Researcher: A tryptophan stands out on one helix of this site, in a DUF433 domain-containing protein from a Chloroflexota bacterium. Our starting point is a 64-residue minibinder.

Target: MVATAVHEHRYVHEVPGVNGGYPVVRGTRTPVRSIVEIFRQLDDFDRTAAYFSHLSPEQVRDALEYYIVHPERVDEDQRLNQAAWRRLTGR

Starting binder: MKKKKLKKMTKKEIKKEINFFAKLFFKILKKAFKKGKFDEKTLDELRVVLEQFLIFVVKVKKSQ

Structure prediction before any mutation:
């Protein structure tokens, strides 16, 4: 077994019934999807963290690092959310 | 290579999009009010719209 440190997500988990079971920040309902999307728009960590004032910068950083390591779950969440938006609006 | 650059929205375009979001929020709320309850479907629709509104606001602010 490679003695590689498992990337531990201190502040990210999946909870049944919260955000459809897709990743959120622990103790909150804030999806990792939302943080990733705002960071994608701003390309600036400090400004991204400012939009999530209920989270610490450490929580925001961990969510972004989680996405780098585990993109598939977050990307699926985004696809489903966008599909819901399209169904709601016809856009 | 240059990607599509951020297009700066005019004040008129921003107002139009804000009105779209406002009408959408009111439509969802009116539907819930007619039902007499705010069920999970209503909350889910509101969450979807609020996230898209946040993204829109972020895009407007970064274009200023």

Modeller: That is the target's Trp85, met by the binder's Phe20, Phe21, Leu24, Val48 and Gln52. The binder's second helix continues past target residues Arg33 to Leu42. Every structure and binding change here is a computational prediction, not an observation. Each variant carries swaps in the binder and is compared with the reference, the best design so far.

Researcher: What does Val48Gln + Leu54Ile + Lys59Gln do?

Modeller: On the target, Val48 touches Ala84 and Trp85, Leu54 touches Ile38 and Tyr51, and Lys59 touches Gln41. The variant ranks worse. Gln48 hydrogen-bonds to target Asn81, but Ile54 loses Ile38 and Gln59 only grazes Gln41. The new bond may not repay the lost packing.

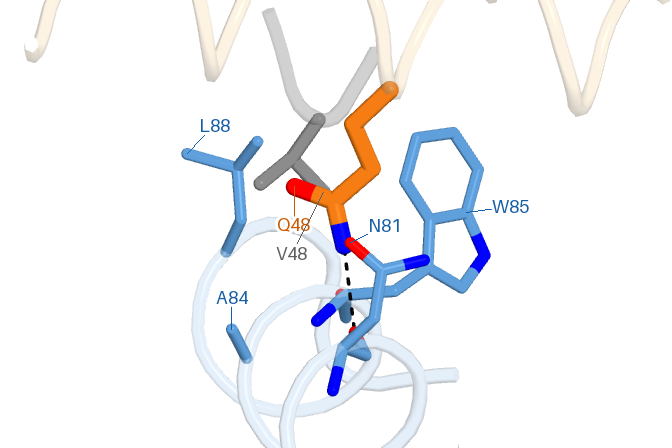
Val48Gln near target Ala84 and Trp85, with the old side chain gray, the new one orange and target residues blue. Each close-up shows one of several predicted models, with close polar atoms joined by dashes; the discussion ignores those that don't recur across predictions.

Researcher: And Phe20His + Lys62Arg?

Modeller: Phe20 rests on target Trp85, Thr89 and Arg91, while Lys62 hydrogen-bonds to the backbone of target Gln41. This pair underperforms in silico. Its placement is uncertain, so the contacts offer no explanation.

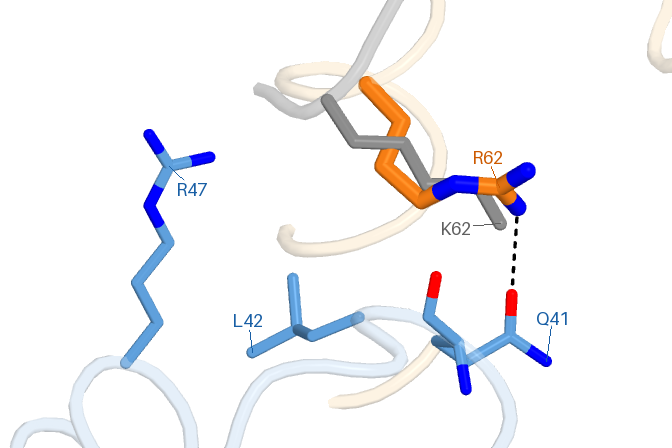
Lys62Arg beside target Gln41, Leu42 and Arg47.

Researcher: Ile55Ala by itself?

Modeller: Ile55 lies against target Glu37. By the model, the variant is less likely to bind. No reliable pose emerges, but a methyl group plausibly covers too little of the target helix.

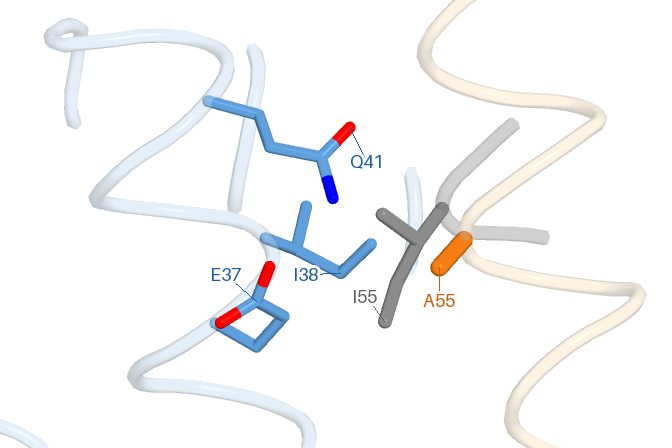
Ile55Ala with target Glu37, Ile38 and Gln41.

Researcher: What about Glu51Arg + Lys61Arg?

Modeller: Glu51 forms a salt bridge with target Arg33 and a hydrogen bond with Ser34; Lys61 brushes target Tyr51. The result is far inferior by the score, with no dependable pose. Putting a positive charge opposite Arg33 is the likely culprit, though it is not isolated.

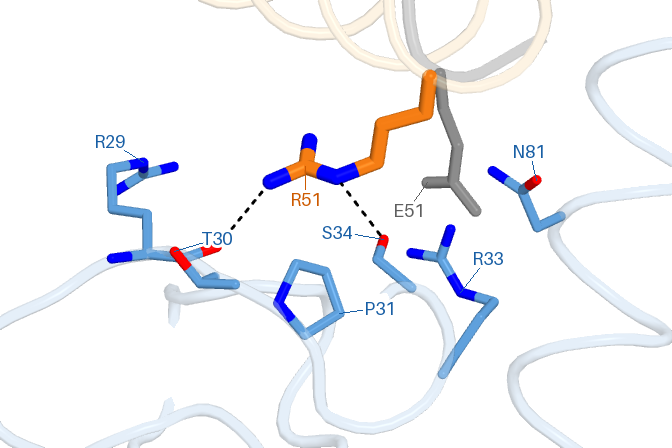
Glu51Arg near target Arg33 and Ser34.

Researcher: Val49Pro + Leu54Phe + Lys61Ser?

Modeller: Val49 skims target Trp85 and Leu88, Leu54 meets Ile38 and Tyr51, and Lys61 skims Tyr51. The ranking is about level, so the reference stays. Pro49 contacts Trp85, Phe54 adds target Leu42, and Ser61 has no steady partner. The binder also shifts and loses the Arg33 salt bridge, so gains and losses may cancel.

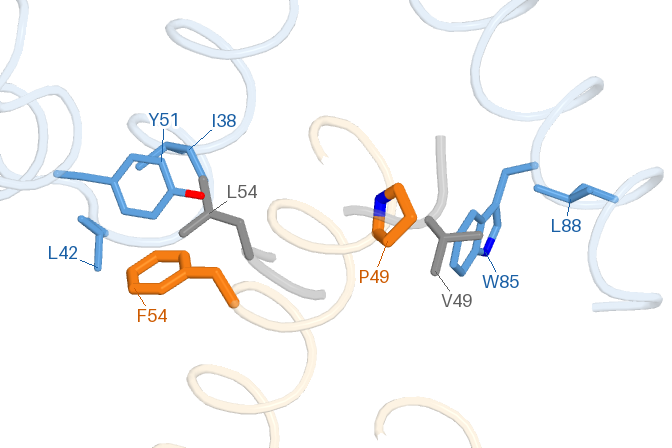
Leu54Phe and Val49Pro with target Ile38, Leu42, Tyr51 and Trp85.

Researcher: How does Gln52Glu + Val58Tyr fare?

Modeller: Gln52 leans on target Trp85, and Val58 sits among target Gln41, Leu42 and Tyr51. The variant ranks worse and cannot be placed with confidence. Tyrosine might crowd that space, or the new charge might be unwelcome beside Trp85.

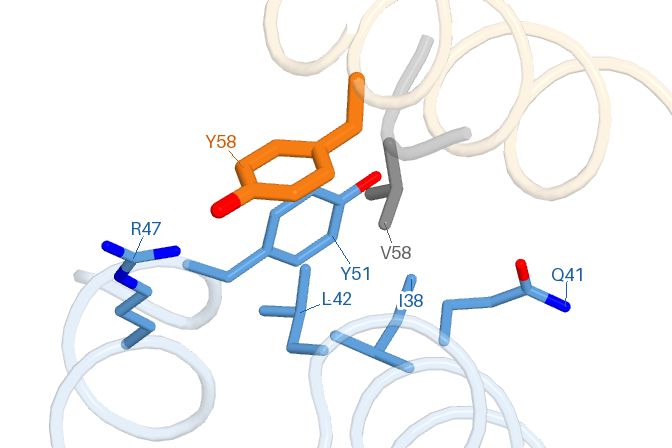
Val58Tyr among target Gln41, Leu42 and Tyr51.

Researcher: And Ile55Tyr?

Modeller: Ile55's partner on the target is Glu37. This swap outperforms in silico and becomes the reference. Tyr55 spreads across target Ser34, Glu37 and Ile38, and can hydrogen-bond to Ser34. A broad ring with a polar tip seems to suit this partly polar surface.

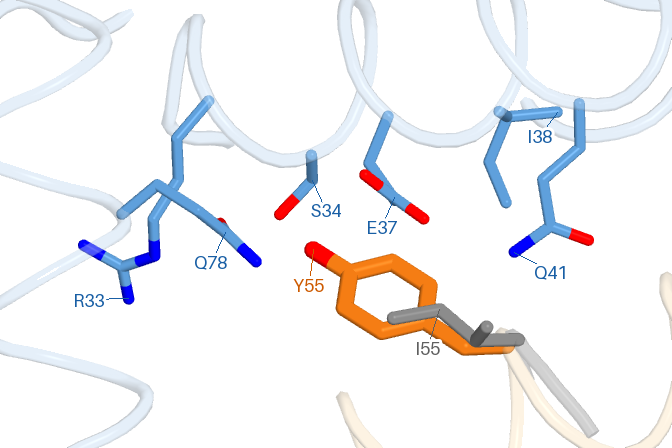
Ile55Tyr beside target Ser34, Glu37 and Ile38.

Researcher: Val48Ile + Leu54Phe + Lys62Ala?

Modeller: In the reference, Val48 touches target Ala84, Trp85 and Leu88, Leu54 touches Ile38, and Lys62 bonds to the Gln41 backbone. The trio is superior by the score, and all three carry forward. Ile48 keeps Trp85 and Leu88, Phe54 reaches target Ile38, Tyr51 and Phe52, and Ala62 gives up the hydrogen bond. Fuller hydrophobic packing may be responsible, but no single swap can be credited.

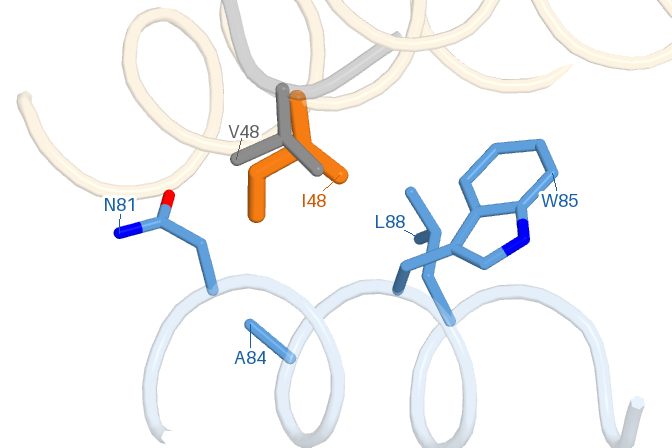
Val48Ile beside target Ala84, Trp85 and Leu88.

Researcher: What happens with Gln52Glu + Tyr55Arg?

Modeller: Gln52 contacts target Trp85, while Tyr55 covers Ser34, Glu37 and Ile38. The model finds this variant far less likely to bind. Glu52 still meets Trp85, but Arg55 keeps only Glu37 and sits near the positive target Arg33. Binder Phe54 also loses its three partners. Repulsion and lost packing probably both contribute.

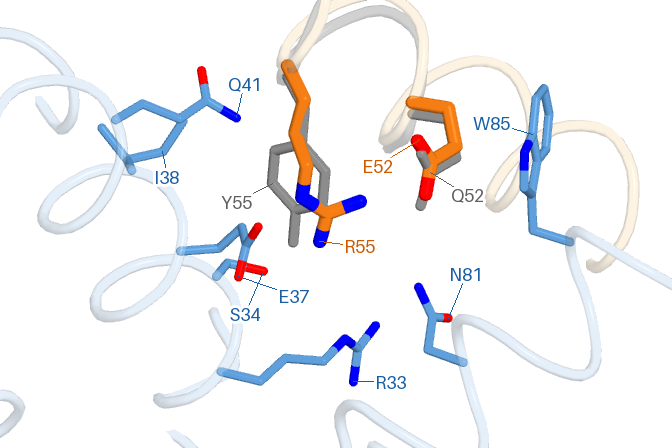
Tyr55Arg and Gln52Glu with target Arg33, Glu37 and Trp85.

Researcher: Tyr55Leu + Val58Thr?

Modeller: Tyr55 has its bond to target Ser34, and Val58 now touches target Ile38, Gln41, Leu42 and Tyr51. The pair ranks far worse. Leu55 loses Ser34, Thr58 loses Gln41 and Leu42, and binder Phe54 again comes away from its partners. These three positions appear to work as a unit.

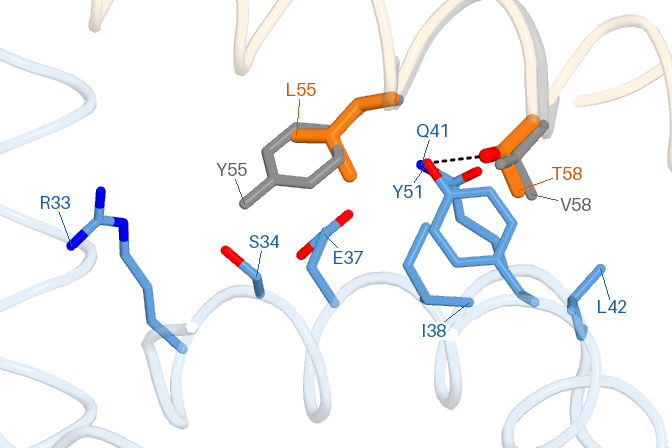
Tyr55Leu and Val58Thr with target Ser34, Ile38, Gln41 and Leu42.

Researcher: And Phe20Leu + Ile48Ser?

Modeller: Both original residues touch target Trp85, with Phe20 also on Thr89 and Arg91, and Ile48 on Leu88. This variant underperforms by a wide margin in silico. Its pose is unresolved, but both swaps remove nonpolar surface that presumably shelters the tryptophan.

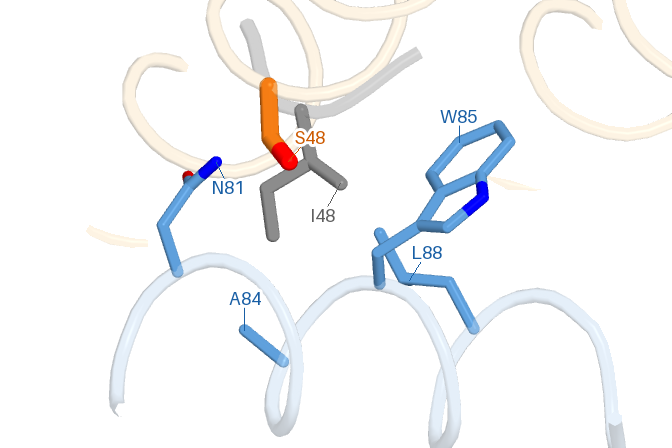
Ile48Ser near target Trp85 and Leu88.

Researcher: Glu51Ala + Tyr55Phe + Val58Leu?

Modeller: Glu51 pairs with target Arg33, Tyr55 bonds to Ser34, and Val58 nestles by Ile38 and Leu42. By the score, the variant is far inferior, and no trustworthy pose appears. Losing the carboxylate and hydroxyl could explain that, as could extra bulk at 58.

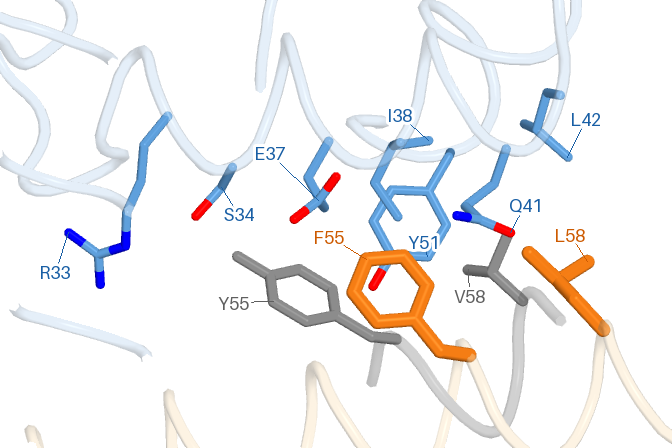
Tyr55Phe and Val58Leu with target Ser34, Ile38 and Leu42.

Researcher: What about Phe21Leu + Glu45Asp + Phe54Tyr?

Modeller: Phe21 meets target Trp85, Glu45 meets Leu88, and Phe54 meets Ile38, Tyr51 and Phe52. The combination ranks worse. Leu21 and Asp45 keep their partners, while Tyr54 trades the Phe52 contact for a hydrogen bond to the target Tyr51 backbone. That may be a poor exchange, though the two smaller side chains could also matter.

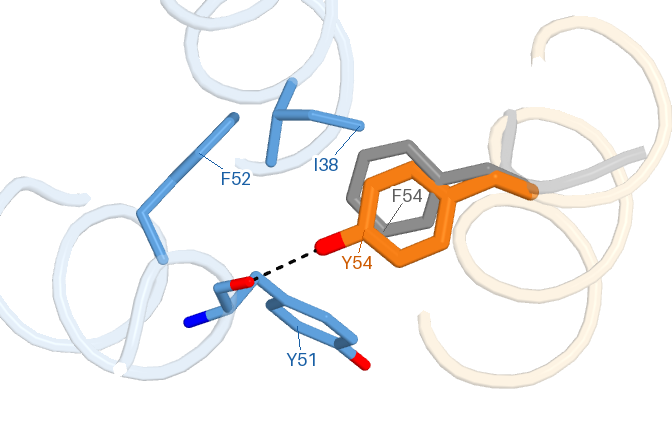
Phe54Tyr with target Ile38, Tyr51 and Phe52.

Researcher: Lys2Tyr?

Modeller: Lys2, in the binder's N-terminal loop, has no lasting target contact. The variant is about even in silico and is not kept. Tyr2 finds no partner either, which probably explains the tie.

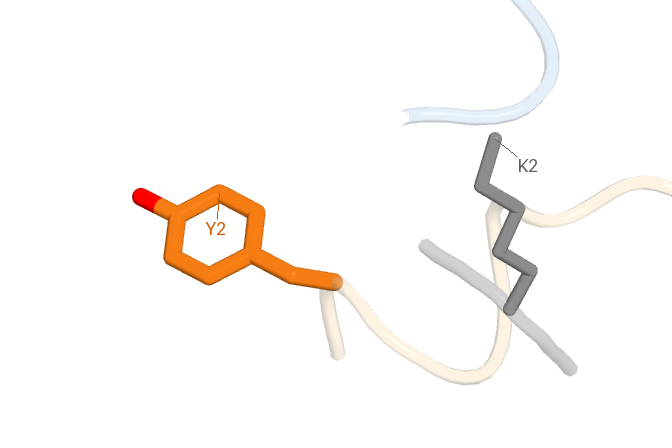
Lys2Tyr, with the old binder laid onto the new pose and no target residue close enough to draw.

Researcher: Val49Ala + Lys59Trp?

Modeller: Val49 grazes target Trp85 and Leu88, and Lys59 hydrogen-bonds to target Gln41 through its backbone. The model rates this pair more likely to bind, making it the reference. Ala49 only skims Trp85, while Trp59 keeps the bond and adds packing against Gln41. Binder Met1 also settles onto target Val36, Phe39 and Arg40. The extra buried surface may be the reason, though neither swap appears alone.

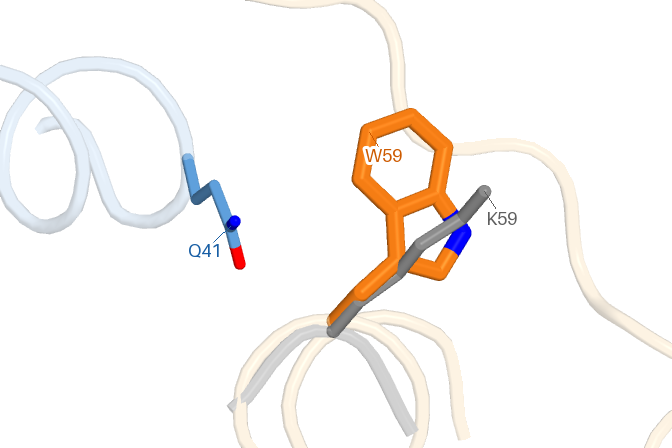
Lys59Trp beside target Gln41.

Researcher: And Lys2Arg + Phe20Tyr + Phe21Val?

Modeller: Lys2 now brushes target Arg40, Phe20 covers Trp85, Thr89 and Arg91, and Phe21 touches Trp85. The variant is inferior by the score. Arg2 still just brushes Arg40, and Tyr20 bonds to the Thr89 backbone, but neither Tyr20 nor Val21 holds Trp85. Binder Lys3 and Lys4 lose contacts too. Uncovering the tryptophan is a plausible cost.

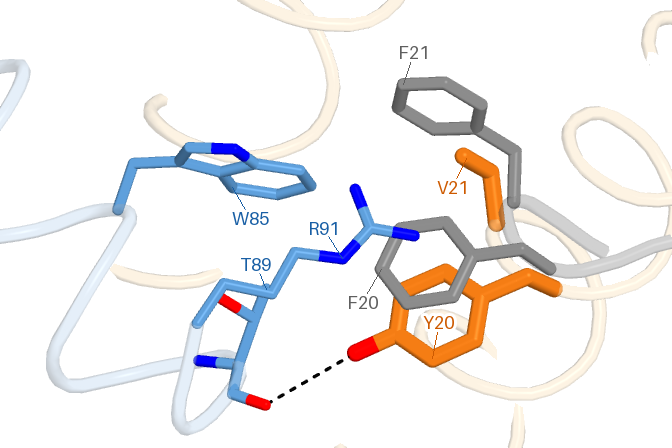
Phe20Tyr and Phe21Val with target Trp85, Thr89 and Arg91.

Researcher: Which design is best overall?

Modeller: The one carrying Val48Ile + Val49Ala + Leu54Phe + Ile55Tyr + Lys59Trp + Lys62Ala. It ranks far better than the start, with a confidently predicted interface.

Final binder: MKKKKLKKMTKKEIKKEINFFAKLFFKILKKAFKKGKFDEKTLDELRIALEQFFYFVVWVKASQ

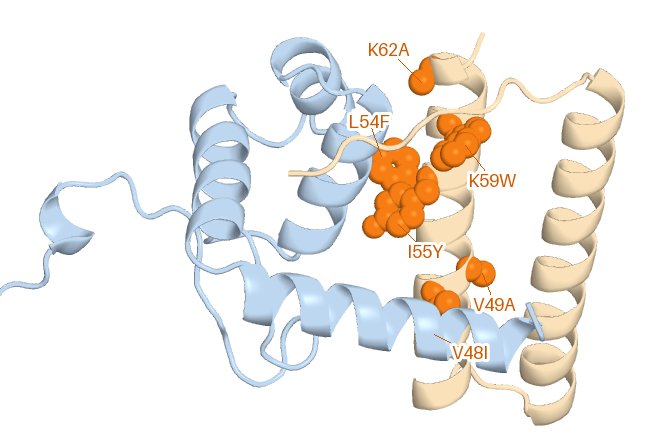
The whole final complex, with the target pale blue, the binder pale orange and side chains that differ from the start as orange spheres.

Researcher: So what does this target want from a binder?

Modeller: The predictions favor hydrophobic cover for target Trp85, supplied by binder Phe20, Phe21, Leu24 and Ile48. Around target Ile38 and Tyr51, they favor phenylalanine at 54 and a compact valine at 58. Tyrosine at 55, bonding to target Ser34, is the only gain isolated to one swap. The best design also keeps Glu51 opposite target Arg33 and Glu17 opposite Arg91, and lays Trp59 against Gln41.

Although most of the evidence comes from combined swaps, the predictions argue against positive charge near Arg33, shrinking the side chain at 55, smaller or more polar residues at 20, 21 and 48, and hydrogen bonds gained at the expense of packing.